# Mutating a helical minibinder against a DUF2203 protein

The starting design was a 93-residue helical minibinder laid against a largely helical face of its target, a DUF2203 domain-containing protein from Verrucomicrobiae.

Target: MKHRRHYNLKEARDLIPQLEVWLSDLLLLSQSQVRYGSWQKAMFAQGYDLGGMAANTSIKELHQLKSIMNRLKANDLVLVDLQKGRVDFPSLLGGKEVYLSWEKGETDITHWHEVSSHYC

Starting binder: SFDFIKIGEQLVNTYAEAVKGGELLGLTEEQVEKILSLVIDVALGFLEQELKQTGKSKAEQKKIVAEQRKKYEAQKAERMKRFRAAKAEEAAQ

Predicted complex (target, then binder):
Amino acid sequence: MKHRRHYNLKEARDLIPQLEVWLSDLLLLSQSQVRYGSWQKAMFAQGYDLGGMAANTSIKELHQLKSIMNRLKANDLVLVDLQKGRVDFPSLLGGKEVYLSWEKGETDITHWHEVSSHYC
Amino acid sequence: SFDFIKIGEQLVNTYAEAVKGGELLGLTEEQVEKILSLVIDVALGFLEQELKQTGKSKAEQKKIVAEQRKKYEAQKAERMKRFRAAKAEEAAQ
Repeated sequence: MKHRRHYNLKEARDLIPQLEVWLSDLLLLSQSQVRYGSWQKAMFAQGYDLGGMAANTSIKELHQLKSIMNRLKANDLVLVDLQKGRVDFPSLLGGKEVYLSWEKGETDITHWHEVSSHYC
Repeated sequence: SFDFIKIGEQLVNTYAEAVKGGELLGLTEEQVEKILSLVIDVALGFLEQELKQTGKSKAEQKKIVAEQRKKYEAQKAERMKRFRAAKAEEAAQ
């Protein structure tokens, strides 16, 4: 088994509301940190850091990013595509390890595929 | 397939350039250290998500992450040294 935790359909469905929040926040924070850092650097080149306010915002957002990624890891979830919000839940089908696949915005989990060593 | 490594590297480069340009001198050493540590943790988290999508074993994935952490920590030590020197020079002037 590649994963320690395996979801049945009910467990995966029950996590969807929390996943919607986590994935939305993860995408927005990632975009903010990439854009914000670049914008902040341009502002600093022009002499506009107002008492470290930009840095304190960065610390808060980086901490939130880390927290969400740790929660995905602790739940043994596979984040397949951040922009689309695609997540695989490790599951068992007939004793074989599979992925239940869900994408942000879908109301249910209707897809699965085999866990394979040839992910590329 | 989504490019998690690219996002992590963009984040690392953003703050590496901020340190190099002296742009964080209004911050305490503790604040800068915390930012750089958090950047490393986030970038490695993205690397881990990328590696989960490969066919590599759990042991090989851990080895790759550990090796990359060592590189990032060494870079952080150099950036902290540069920050301290720049901060000391600012205080002397």

Binder helix 2 ran along the target's I59, L62, L65 and M69, with salt bridges to K66 and K73. Helix 1 reached the target's Q33 and V34, while the binder's N-terminus lay against L79 to Q83. All structures and binding effects here were computed from modelled interfaces, and none was measured.

## Round 1: V42L

The binder's V42, in helix 2, rested against target L65 and K66. Leucine here was predicted to weaken binding greatly, and the starting design remained the current lead. L42 also reached target L62, but binder F2 lost its contacts with target D81 to Q83. The longer side chain may have pushed the partners out of register.

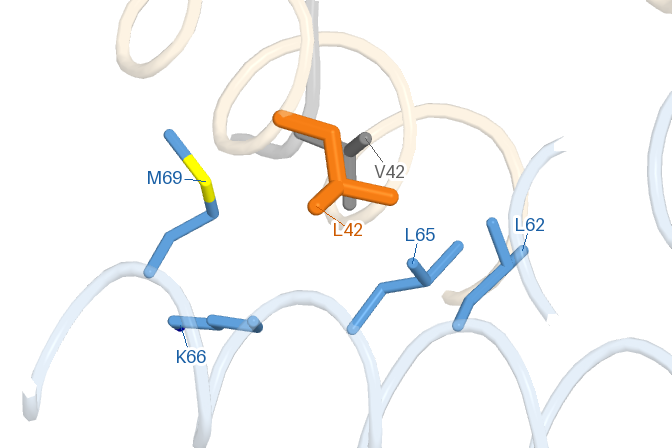
V42L beside target L62, L65, K66 and M69, with the old side chain gray, the new one orange and target residues blue. Here and below, any dashes link polar atoms that lie close in one sampled model; a bond that most other predictions lack is treated as absent in the text.

## Round 2: K58Q

K58, in binder helix 3, hydrogen-bonded to the backbone of target K2. The glutamine variant ranked worse and was dropped. Q58 only grazed K2, and binder L11 lost touch with target L62, though neither loss was clearly the cause.

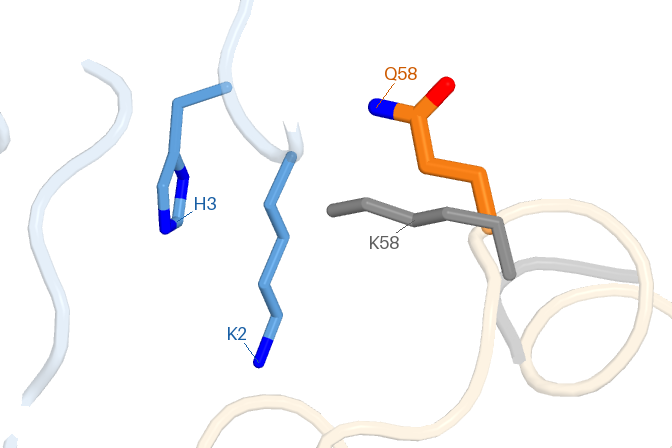
K58Q with target K2 and H3.

## Round 3: D41Y and E48F

These helix 2 acids formed the salt bridges, D41 to target K66 and E48 to K73. Replacing both was predicted to be harmless, but offered no gain and was not kept. The binder adopted another pose, with Y41 against target K41 and F44, and F48 against F44 and D49. The result therefore said little about the bridges' value in the original pose.

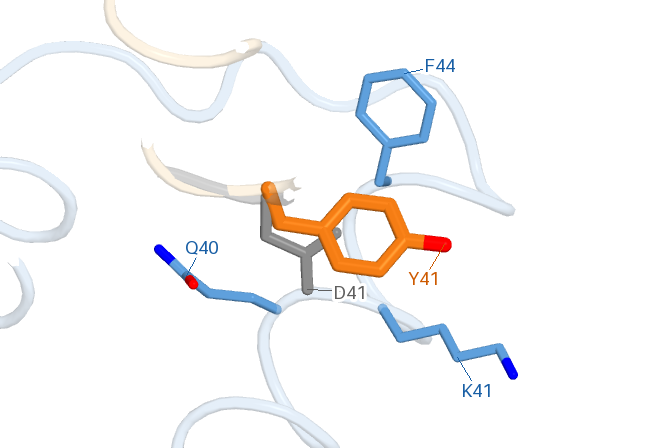
D41Y near target Q40, K41 and F44, with the old binder laid onto the new pose.

## Round 4: L38I and G55E

L38, in helix 2, nestled among target I59, L62 and H63, while the binder's loop residue G55 just brushed target Y119. The pair was strongly disfavored by the calculation and discarded. No reliable pose emerged. Isoleucine's branching could have spoiled the fit, or the loop may have needed glycine's flexibility.

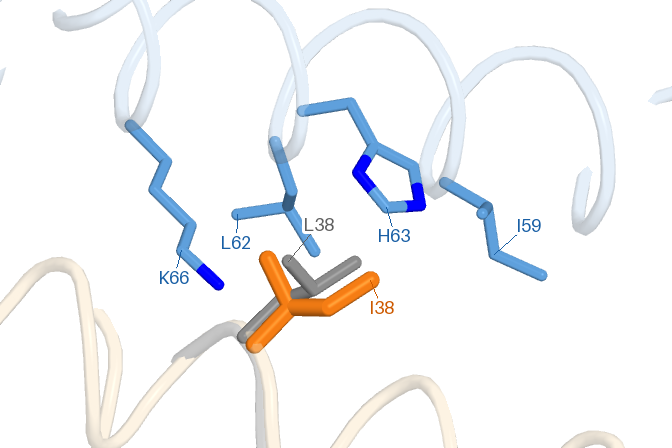
L38I with target I59, L62, H63 and K66.

## Round 5: K58E

This mutation reversed the charge of the binder lysine that bonded to target K2. The ranking was essentially unchanged, and the current lead stayed. E58 made no lasting contact with the target, so the hydrogen bond appeared dispensable, and its loss alone could not explain round 2.

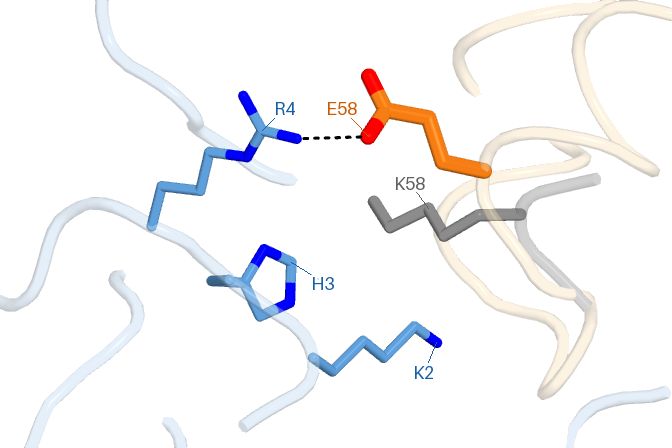
K58E with target K2, H3 and R4.

## Round 6: L11M and L24M

Binder L11, in helix 1, touched target Q33 and L62, and L24, in the following loop, touched F44. The double methionine variant ranked far worse and was set aside. It could not be placed reliably. Methionine's greater flexibility may have loosened the fit at either site.

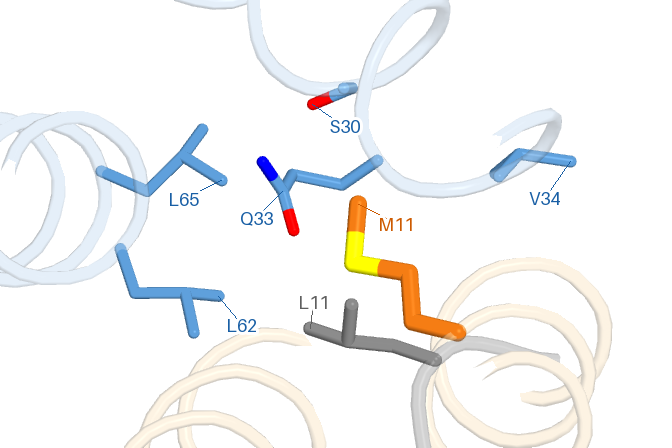
L11M with target S30, Q33, V34, L62 and L65.

## Round 7: K34E

The binder's K34, in helix 2, leaned on target I59. Glutamate was predicted to strengthen binding, and this variant became the current lead. E34 hydrogen-bonded to target H63. An acid plausibly suited this stretch, with its histidine and nearby K66, better than another positive charge did.

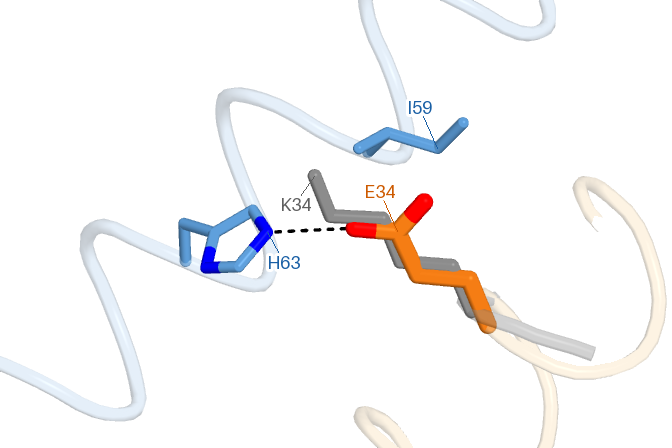
K34E with target I59 and H63.

## Round 8: V42D and F46W

In helix 2, V42 lay against target L65 and K66, and F46 against M69. Together the mutations were predicted to be very harmful, and were rejected. The complex had no dependable pose. Burying a charge among hydrophobic side chains is costly, and tryptophan may have been too bulky, but the two effects could not be separated.

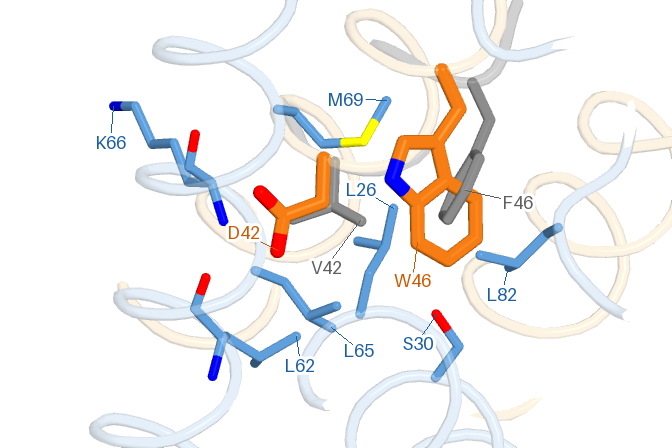
F46W and V42D laid onto the earlier pose, with target L26, S30, L62, L65, K66, M69 and L82.

## Round 9: G26N

G26, in the loop after binder helix 1, had no persistent target contact. Asparagine left the ranking about where it was and was not retained. N26 hydrogen-bonded to target D49 and touched G51, while binder K58 lost its bond to target K2. An exposed hydrogen bond competes with water and may have added little.

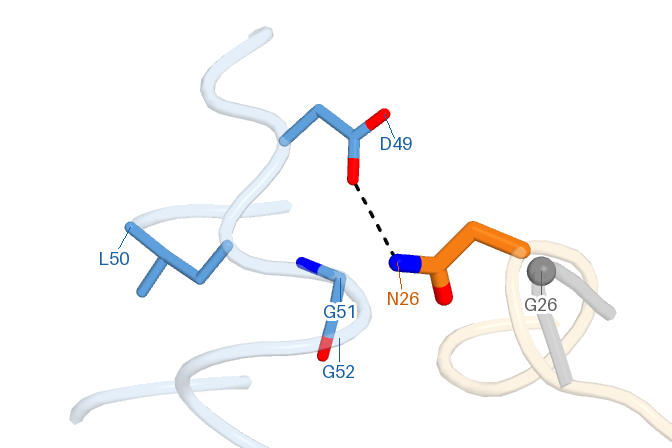
G26N with target D49, L50, G51 and G52.

## Round 10: V39L

Binder V39, in helix 2, sat against target L62. With leucine the modelled interface deteriorated sharply, so valine stayed. L39 still touched L62, but contacts elsewhere rearranged: binder Q31 gained a hydrogen bond to target N56, and binder T14 lost one to the backbone of target V34. As at position 42, there was probably little room for a longer side chain.

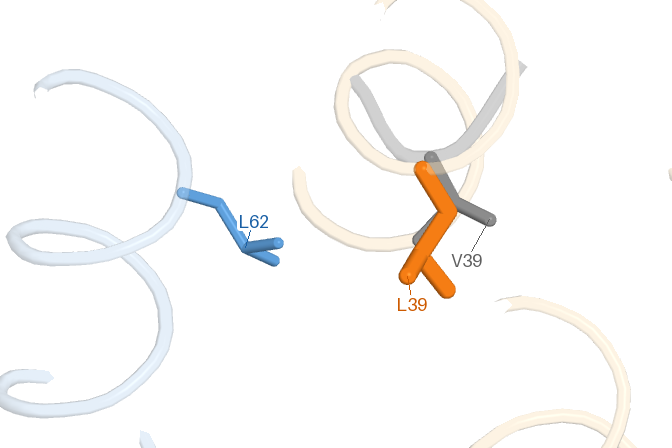
V39L with target L62.

## Round 11: F46I and E48W

In helix 2, F46 contacted target M69 and E48 paired with K73. This combination ranked far worse and went no further. No convincing pose was found. Losing the aromatic ring, losing the salt bridge or adding tryptophan's bulk could each have contributed.

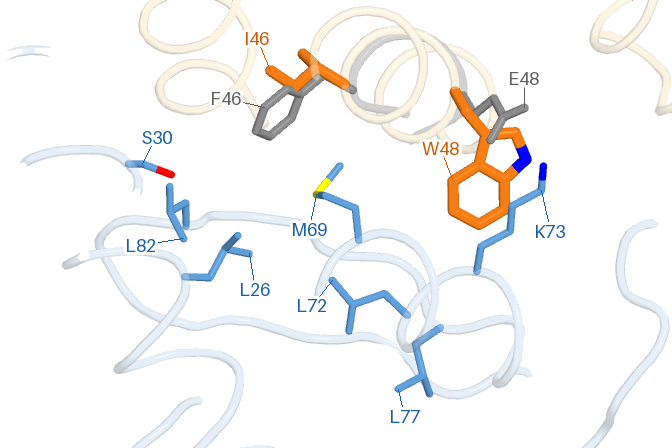
F46I and E48W with target L26, S30, M69, L72, K73, L77 and L82.

## Round 12: S1E and D41G

The binder's terminal S1 skimmed target D81, and D41 formed the bridge to K66. The pair was predicted to weaken binding severely and was abandoned. The binder's placement became uncertain. Glycine removed the bridge and may have destabilized helix 2, while E1 could have repelled D81.

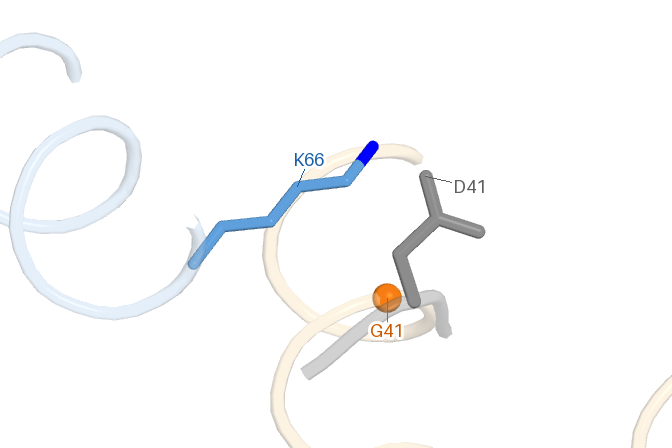
D41G with target K66.

## Round 13: Y15M and K58Q

Y15, in binder helix 1, hydrogen-bonded to target Q33 and S58 and lay against Y36 and L62; K58 bonded to target K2. The calculation heavily disfavored this variant, leaving the current lead in place. Q58 kept the K2 bond, but M15 only grazed target Y36 and G37, and binder T14 lost its backbone bond to target V34. Helix 1 may have lost an anchor, although K58Q had also ranked worse alone.

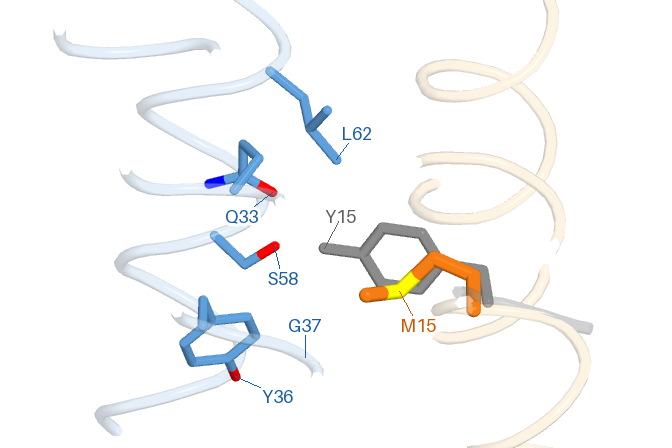
Y15M with target Q33, Y36, G37, S58 and L62.

## Round 14: Y15L and K58Q

Leucine now replaced the tyrosine that bridged target Q33 and S58, again alongside K58Q. This variant also ranked far worse and was dropped. L15 touched only target Y36, Q58 kept its bond, and T14's was again lost. Neither replacement offered tyrosine's ring or hydroxyl, a likely shared cause, though K58Q clouded both comparisons.

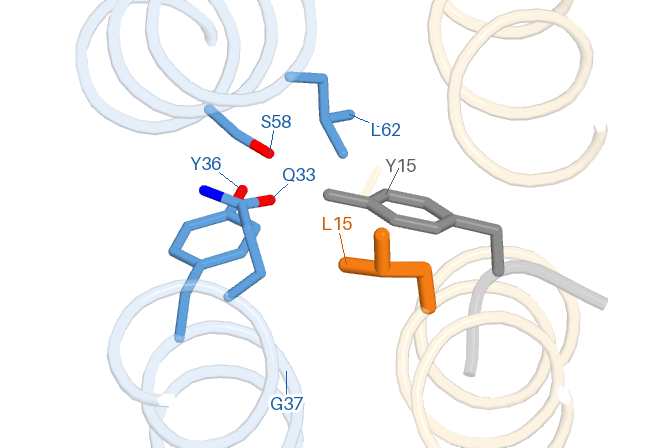
Y15L with target Q33, Y36, G37, S58 and L62.

## Round 15: F46Y

This mutation added a hydroxyl to the helix 2 ring that met target M69. It was predicted to be very harmful and was not kept. The binder docked differently, with Y46 hydrogen-bonded to target Q40 and the G51 backbone, and lying against F44, L50 and their neighbors. The original hydrophobic site probably could not accommodate a polar tip.

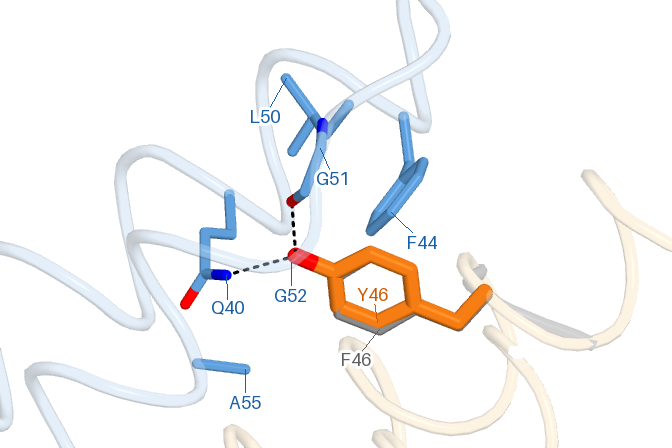
F46Y near target Q40, F44, L50, G51, G52 and A55, with the old binder laid onto the new pose.

## Round 16: E34Y

Binder E34 held the hydrogen bond to target H63. Tyrosine ranked worse, so glutamate was retained. Y34 also bonded to H63 and added contact with I59, while binder K58 lost its bond to target K2. Since both lysine and tyrosine trailed glutamate, the negative charge may have mattered more than the hydrogen bond itself.

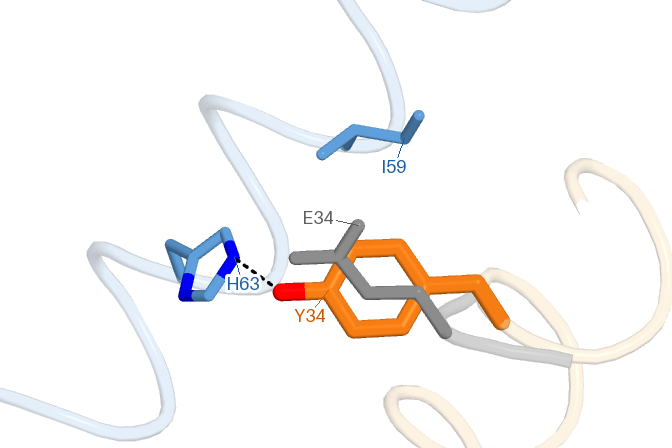
E34Y with target I59 and H63.

## Round 17: T14S and E23K

T14, in binder helix 1, bonded to the backbone of target V34 and touched Y36; the loop residue E23 lay at the fringe of target Q40 and K41. The modelled interface improved, and this variant became the current lead.

The pose shifted, bringing S14 against target K41 and F44, and K23 against G47. Binder F2 left target Q83 and gained L27, S30 and Q31, while binder F4 left target L79 and V80. The gain may have come from this reseating of helix 1, and neither mutation could be credited alone.

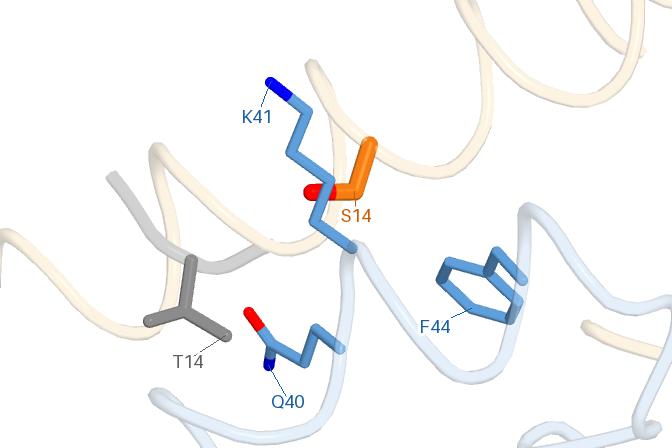
T14S near target Q40, K41 and F44, with the old binder laid onto the new pose.

## The final design

The best design overall carried K34E, T14S and E23K. It ranked far better than the start, and its interface was predicted with confidence.

Final binder: SFDFIKIGEQLVNSYAEAVKGGKLLGLTEEQVEEILSLVIDVALGFLEQELKQTGKSKAEQKKIVAEQRKKYEAQKAERMKRFRAAKAEEAAQ

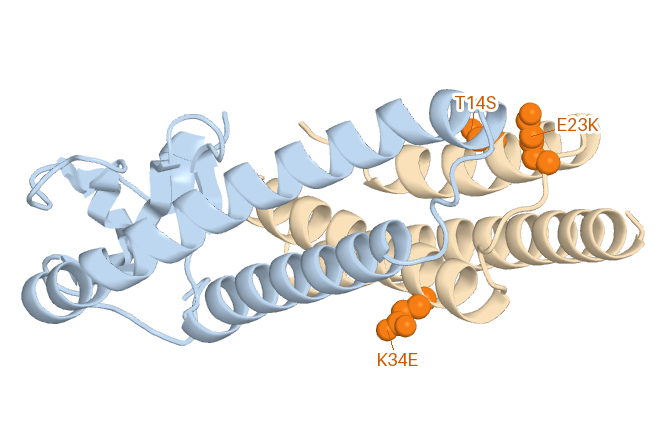
The final complex, with the target pale blue, the binder pale orange and the side chains that differ from the start as orange spheres.

## What this target wants

The predictions favored a closely fitted hydrophobic stripe on binder helix 2: L38 against target I59, L62 and H63, valines at 39 and 42 against L62, L65 and K66, and phenylalanine at 46 among L26, M69, L79 and L82. Leucine at 39 or 42 and tyrosine at 46 were each strongly disfavored alone.

Acids bordered that stripe, with binder E34, D41 and E48 facing target H63, K66 and K73. Only position 34 was tested alone, and there glutamate ranked above lysine and tyrosine. Farther along, binder Q49, K52 and Q53 hydrogen-bonded to the target's backbone at L77 and L79.

In the final pose, binder F2 and F4 covered the area around target S30, while L11, S14, Y15, A18 and L25 gathered around target F44. The calculations favored S14 and K23 as a pair, and argued for keeping tyrosine at 15, though on evidence from double mutants in the earlier pose. Extra contacts alone were a poor guide: the predictions favored preserving the hydrophobic fit and matching the charges along its edge.